The target is pilin from Gammaproteobacteria.

Target sequence: MAKSQVSRAVSESGSLKTVIEDCLNNGKTTVGEAAGECAIGATGSNILDGAAQSGETLAAGTGVPQVTLANTGAATIVATFGNSASTALKSTPTTVTWTRTTDGTWTCESTAAEKYNSSACPAA

Starting minibinder sequence: SPFYLYDLHQSPLKYLAAAKSDKDVEKRAKKFFDDFVKKNGGGDLAKDARQIIKQVVDIVKRRRASQ

Backbone model:
Amino acid sequence: MAKSQVSRAVSESGSLKTVIEDCLNNGKTTVGEAAGECAIGATGSNILDGAAQSGETLAAGTGVPQVTLANTGAATIVATFGNSASTALKSTPTTVTWTRTTDGTWTCESTAAEKYNSSACPAA
Amino acid sequence: SPFYLYDLHQSPLKYLAAAKSDKDVEKRAKKFFDDFVKKNGGGDLAKDARQIIKQVVDIVKRRRASQ
């Protein structure tokens, strides 16, 4: 359960890299729903916590990864386990984080126990 | 550090998750931000920290509501 949920979180959060790259390429460094802001458009996940950031309507019992953009080109996508996630991932705050450097490189790190992580997103 | 946003998220997540009430979450968030500004100054770093702290406050409050 927990291993497959970590893999899901990596995929769900990683799918947002494309919209972030598009936003940054268009000079958008603020997440939001207004003109000139980066609209994330994330779909609610039943294994994550997190409020909609750009006006999305989320089904009850779902959350979305949290995106931060900086005017330097740095960015993060943070998936925090919650809702229907395994208790092994909720007993302490547990995250999967995609980090974009100012040079445009993405890396993934997980604070879940090492046995639940894949090589694509190793332990922090 | 190219990973400064990651570090900015992990520290307040741990600190705020230990809160005992939603009011305590808000109090800890303010203290964390004030301490951050004192150490690092204002400007773009403080803007990034404020954005991240807001996200973490929401996460922690949602987590508390589900317990």

All structures and outcomes here are model predictions, not experimental results.

## Histidine at 59

Q: What happens with Ile59 to His, in the binder's third helix?

A: The substitution is predicted to be very harmful. Ile59 rests against target Asp49 and Thr80, whereas the histidine variant cannot be placed reliably. A polar ring may fit poorly where a branched aliphatic side chain sat. The starting design remains the parent, the best design so far.

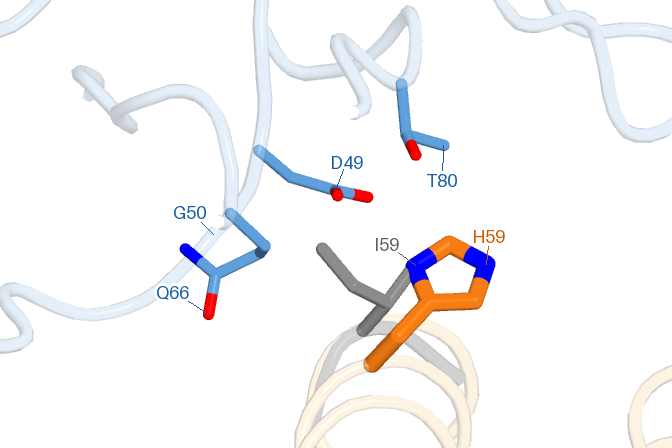
Ile59 to His near target Asp49, Gly50, Gln66 and Thr80, with the old side chain gray, the new one orange and target residues blue. Throughout, dashed lines are the polar contacts of just the one model drawn; a bond that most other predictions lack is treated as absent in the text.

## Alanine at 60

Q: How does the neighboring substitution, Val60 to Ala, fare?

A: It comes out ahead in the prediction and becomes the parent. Neither side chain keeps steady contact with the target, although binder Arg62 now meets target Asp49. Any benefit is probably indirect, perhaps through how the helix settles.

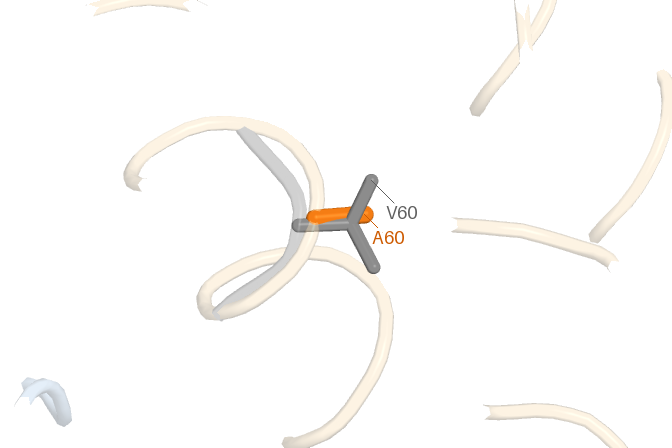
Val60 to Ala, with no target residue close enough to draw.

## Serine at 13

Q: What does Leu13 to Ser do in the first helix?

A: The modelled interaction gets much weaker. Leu13 lies against target Pro93, which the small, polar serine does not hold. Binder Ala17 also leaves Pro93 and Gln10 loses its hydrogen bond to target Thr95, though binder His9 gains contact with target Thr76. Leucine's nonpolar bulk seems to seat this end of the helix, and it stays.

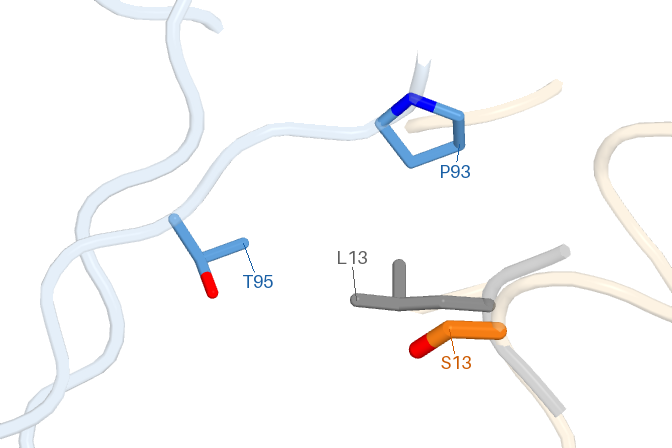
Leu13 to Ser beside target Pro93 and Thr95.

## Phenylalanine at 13

Q: And Leu13 to Phe?

A: This variant falls far behind in the prediction. The ring keeps leucine's contact with target Pro93 and adds Thr80 and Thr95, while binder Phe3 picks up target Thr107. Yet binder Gln10 again loses its bond to Thr95. Taken with serine, this suggests that the site needs leucine's size and shape, and that more contact need not mean a better fit.

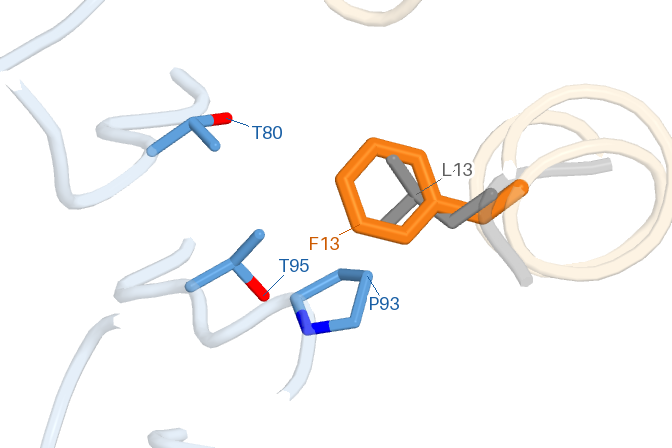
Leu13 to Phe among target Thr80, Pro93 and Thr95.

## Leucine at 55

Q: What follows from Gln55 to Leu in the third helix?

A: It is predicted to do considerable harm. Gln55 touches target Gln66 and hydrogen-bonds to Thr68 and the backbone of Val67. Leucine's side chain cannot make such bonds, which may be why the model finds no dependable placement for the variant.

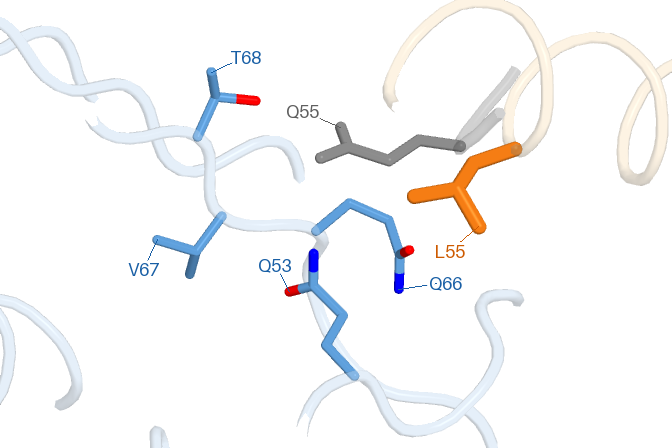
Gln55 to Leu near target Gln53, Gln66, Val67 and Thr68.

## Leucine at 48

Q: How does Asp48 to Leu, in the same helix, compare with the parent?

A: It comes out behind in the prediction. Asp48 only grazes target Leu69 and Ala70, and leucine settles against Ala70. However, binder Leu5 and Gln51 lose contact with target Thr68, and Gln51 loses its hydrogen bond to the Leu69 backbone. The local gain seems to come at the expense of nearby contacts, so aspartate stays.

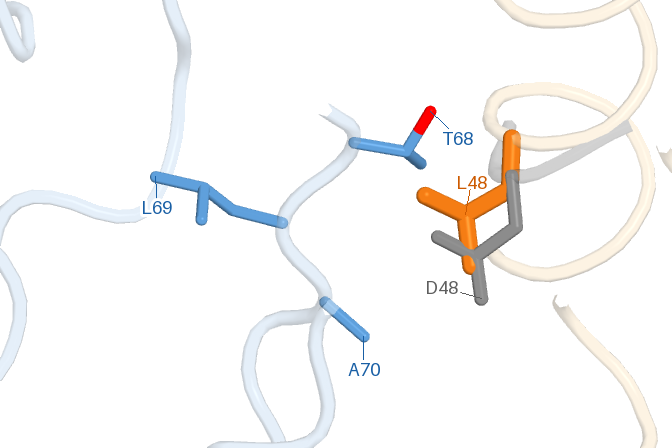
Asp48 to Leu beside target Thr68, Leu69 and Ala70.

## Leucine at 62

Q: What about Arg62 to Leu, near the end of that helix?

A: The modelled interaction weakens greatly. Arg62 lies along target Asp49 and Gly50, while the leucine variant has no trustworthy docked position. Arginine's reach and positive charge plausibly suit this acidic loop, and leucine offers neither.

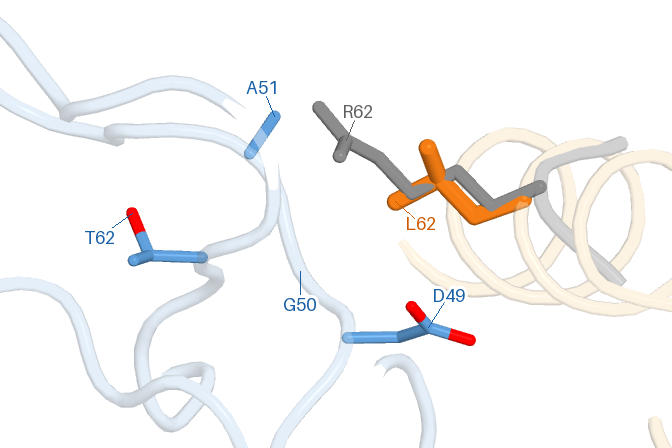
Lying near target Asp49, Gly50, Ala51 and Thr62, Arg62 to Leu is overlaid on the earlier design's pose.

## Arginine at 47

Q: What does Lys47 to Arg do in the third helix?

A: It is predicted to be helpful and is carried forward. Lys47 only brushes the target, whereas arginine hydrogen-bonds to target Thr30 and the backbones of Thr29 and Leu69. Binder Asp44 and Asp48 also settle against target Asn71 and Ala70, respectively. The charge is unchanged, so the gain likely comes from the longer reach and extra hydrogen-bond donors of the guanidinium group.

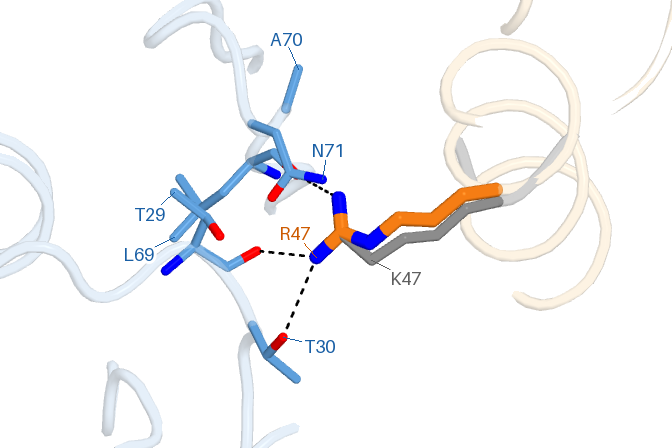
Lys47 to Arg near target Thr29, Thr30, Leu69, Ala70 and Asn71.

## Methionine at 10

Q: How does Gln10 to Met fare in the first helix?

A: The prediction puts it behind the new parent. Methionine still touches target Thr95, but glutamine's hydrogen bond to that residue is gone. The side chains are similar in length, so the amide probably matters.

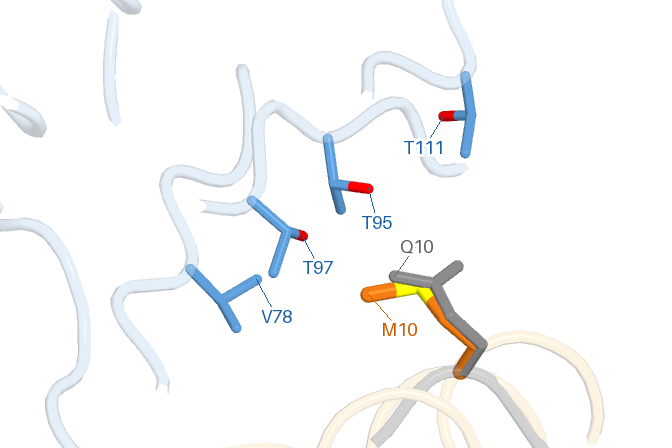
Gln10 to Met near target Val78, Thr95, Thr97 and Thr111.

## Histidine at 63

Q: What comes of Arg63 to His, late in the third helix?

A: The modelled interaction gets weaker. Arg63 touches target Pro93 and hydrogen-bonds to the Lys90 backbone; histidine touches Thr92 and Pro93 but drops that bond, probably for lack of reach. Binder Tyr6 gains target Glu109, but Gln10, Asp58 and Ile59 lose their links to target Thr95, Ala51 and Asp49, respectively. Arginine stays.

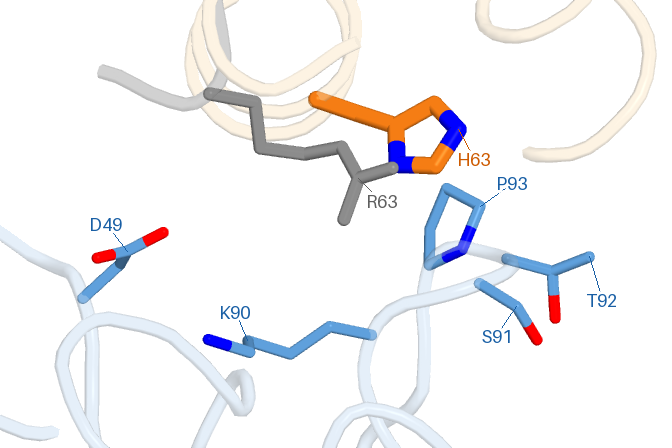
Arg63 to His near target Asp49, Lys90, Ser91, Thr92 and Pro93.

## Lysine at 6

Q: What is the effect of Tyr6 to Lys in the first helix?

A: The prediction marks it as very harmful. Tyr6 rests on target Thr97, and with lysine the model cannot settle on a binding arrangement. A flexible, charged chain may be a poor replacement for a broad ring on this strand.

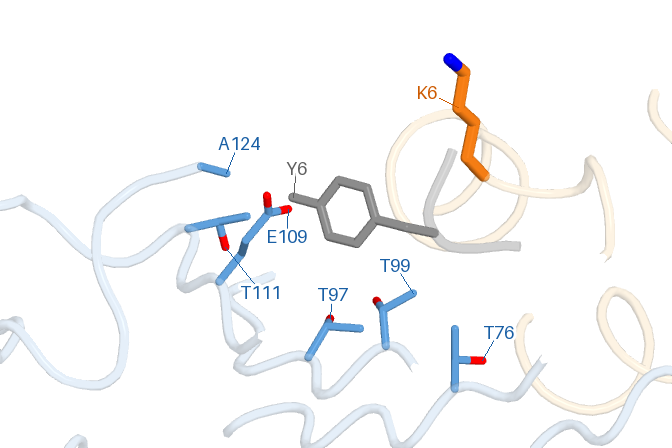
Tyr6 to Lys, overlaid on the earlier design's pose, near target Thr76, Thr97, Thr99 and Glu109.

## Serine at 48

Q: How does Asp48 to Ser turn out?

A: It lands far behind in the prediction. In the current parent Asp48 touches target Ala70, while the serine variant has no reliable placement. That modest contact does not explain so large a loss. Since both leucine and serine fare worse, the carboxylate may matter, perhaps by steadying the binder's own helix.

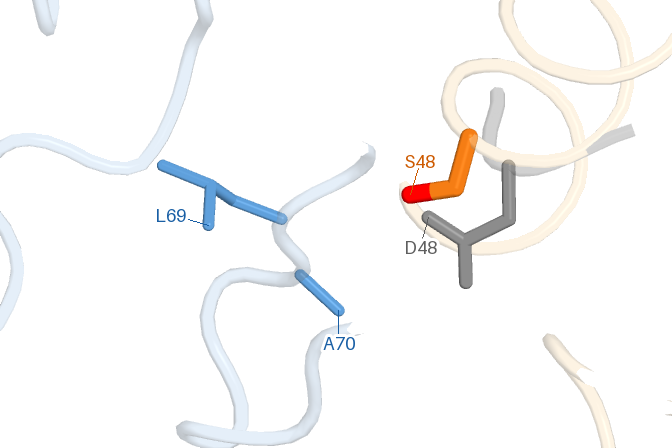
Asp48 to Ser beside target Leu69 and Ala70.

## Serine at 6

Q: And Tyr6 to Ser?

A: The modelled interaction becomes much weaker. Tyrosine's contact with target Thr97 disappears, and serine finds no lasting partner. The binder shifts, with its Asp44 and Asp48 losing contact with target Asn71 and Ala70. Together with lysine, this points to the aromatic ring as a support for the whole arrangement.

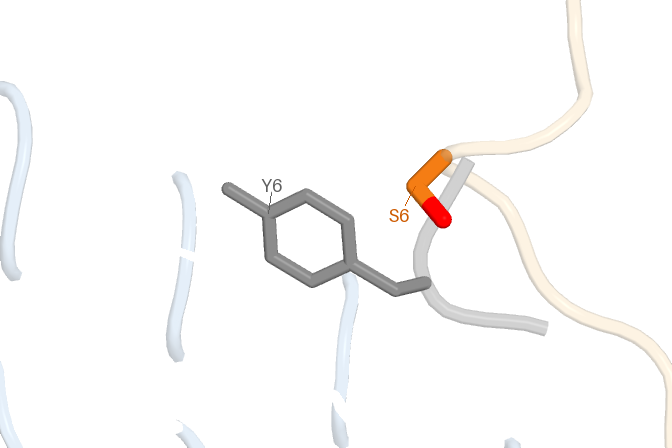
Tyr6 to Ser, with the old binder overlaid on the new pose and no target residue close enough to draw.

## Glutamate at 10

Q: What happens with Gln10 to Glu?

A: Serious harm is predicted. Gln10 hydrogen-bonds to target Thr95, but the glutamate variant cannot be docked with confidence. Glutamate has nearly the same shape, yet it adds a negative charge and loses the amide's hydrogen-bond donor. With the methionine result, this suggests that the site prefers a neutral, polar group.

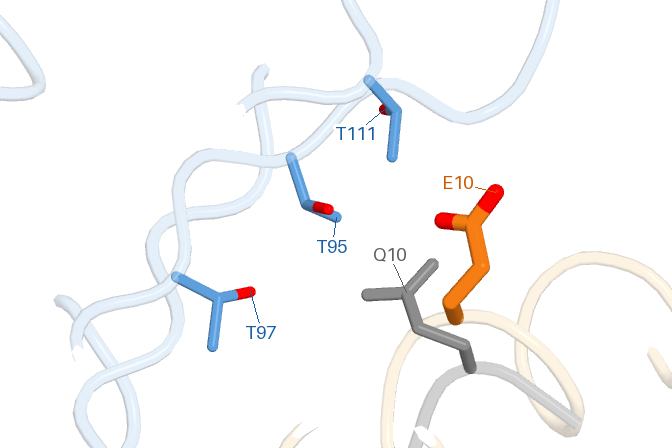
Gln10 to Glu near target Thr95, Thr97 and Thr111.

## Methionine at 58

Q: What does Asp58 to Met do in the third helix?

A: It trails the parent by a wide margin in the prediction. Asp58 hydrogen-bonds to the backbone of target Ala51, and the methionine variant's position is left uncertain. A short carboxylate suits an exposed backbone NH, and methionine likely cannot take over that role.

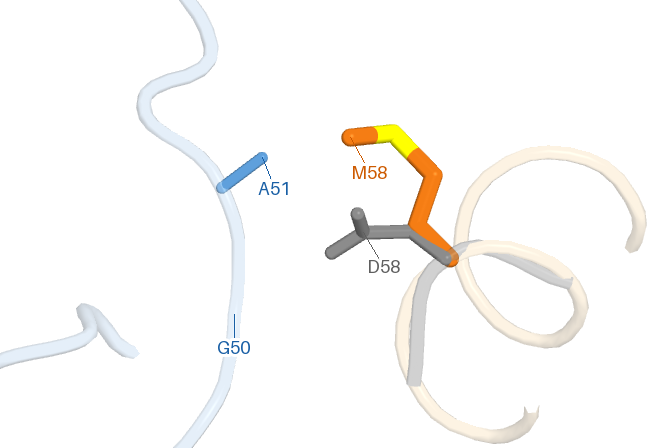
Asp58 to Met, overlaid on the earlier design's pose, beside target Gly50 and Ala51.

## Phenylalanine at 9

Q: How does His9 to Phe fare in the first helix?

A: The modelled interaction gets stronger, and this variant becomes the parent. Both rings rest on target Val78, but nonpolar phenylalanine is probably the better match for valine. Elsewhere, binder Arg63 gains contact with target Thr92 and a hydrogen bond to the Ser91 backbone, while binder Asp48 leaves target Ala70.

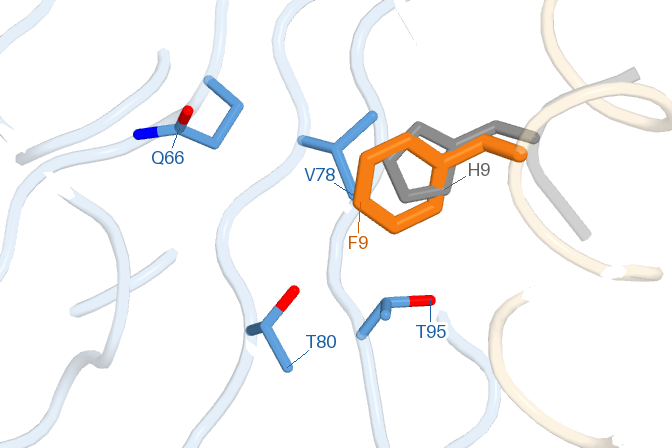
His9 to Phe near target Gln66, Val78, Thr80 and Thr95.

## Tyrosine at 59

Q: What about Ile59 to Tyr?

A: The variant comes out far behind in the prediction. Tyrosine keeps isoleucine's contact with target Thr80 but trades Asp49 for Pro93. Binder Ala17 loses Pro93, and binder Asp58 loses both its contact and its hydrogen bond with target Ala51. As with histidine, a ring seems to be the wrong shape for this space.

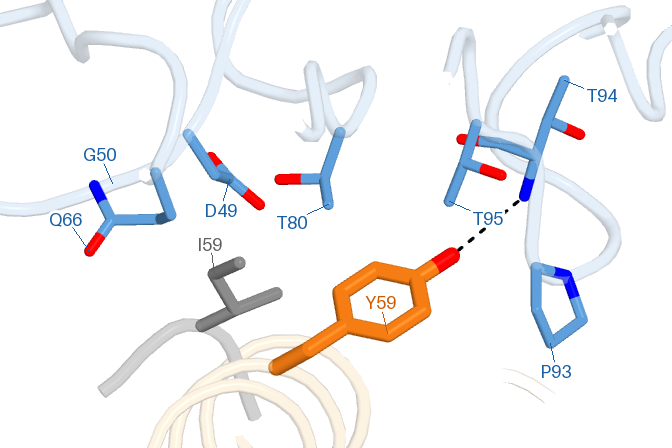
Ile59 to Tyr near target Asp49, Gln66, Thr80, Pro93 and Thr95.

## Tyrosine at 5

Q: What follows from Leu5 to Tyr, early in the first helix?

A: It is predicted to be strongly harmful. Leu5 lies across target Ala74, Ala75 and Thr76, and tyrosine misses Ala75. Farther away, binder Ala17 leaves target Pro93, and binder Arg63 loses its links to target Ser91 and Thr92. The larger ring may nudge the helix out of place, so leucine stays.

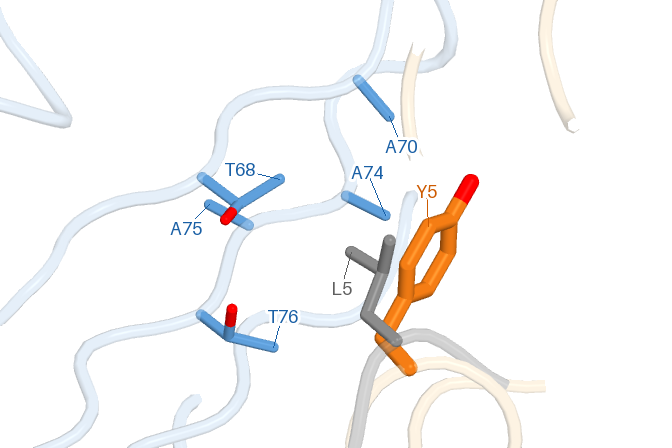
Leu5 to Tyr near target Thr68, Ala70, Ala74, Ala75 and Thr76.

## Tryptophan at 47

Q: How does Arg47 to Trp compare with the parent?

A: The modelled interaction is far weaker. Arginine's hydrogen bonds to target Thr29, Thr30 and Leu69 vanish, and tryptophan makes no stable contact. Binder Tyr4 gains target Ala74, but binder Asp44 loses contact with target Asn71, and binder Arg63 with target Ser91 and Thr92. Both lysine and tryptophan lack the guanidinium group that this polar site appears to favor.

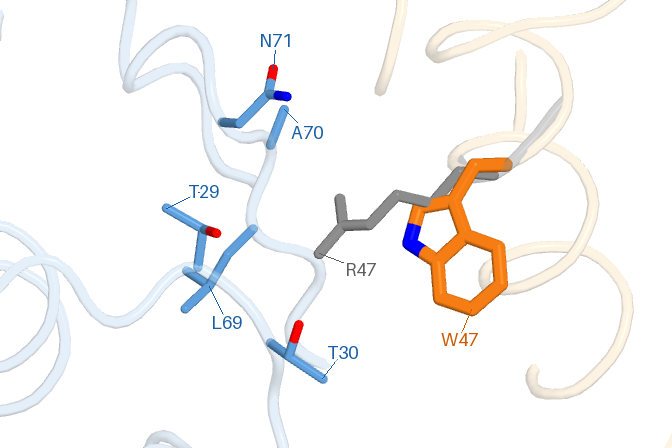
Arg47 to Trp near target Thr29, Thr30, Leu69, Ala70 and Asn71.

## The resulting design

The best design overall carries Val60 to Ala, Lys47 to Arg and His9 to Phe. It comes out far ahead of the start in the prediction, with a confidently modelled interface.

Final sequence: SPFYLYDLFQSPLKYLAAAKSDKDVEKRAKKFFDDFVKKNGGGDLARDARQIIKQVVDIAKRRRASQ

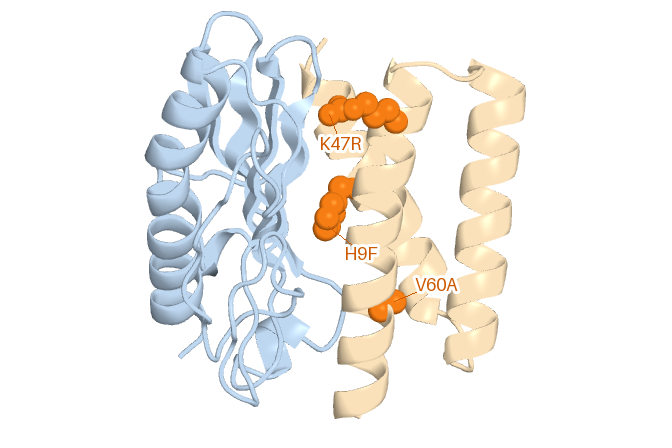
The whole final complex, with the target pale blue, the binder pale orange and side chains that differ from the start as orange spheres.

## What this target wants

On the binder's first helix, the predictions favor closely fitted, mostly nonpolar side chains: Leu5 on target Ala74 through Thr76, Tyr6 on Thr97, Phe9 on Val78 and Leu13 on Pro93. Among them, binder Gln10 offers a neutral amide to target Thr95.

On the third helix, they favor hydrogen bonds, many to the target's backbone. Binder Arg47 reaches target Thr29, Thr30 and Leu69; Gln55 pairs with Val67 and Thr68; Asp58 with Ala51; Arg62, in the final model, with Thr62; and Arg63 with Lys90 and Ser91. Binder Ile59 supplies a compact aliphatic fit against target Asp49 and Thr80. Aspartate at binder position 48 and alanine at 60 are also preferred, though neither holds steady contact in the final model.

The predictions argue against nonpolar replacements for these hydrogen-bonding side chains, rings at binder positions 5, 13 and 59, shrinking Tyr6 or Leu13 to serine, and introducing lysine at 6 or glutamate at 10.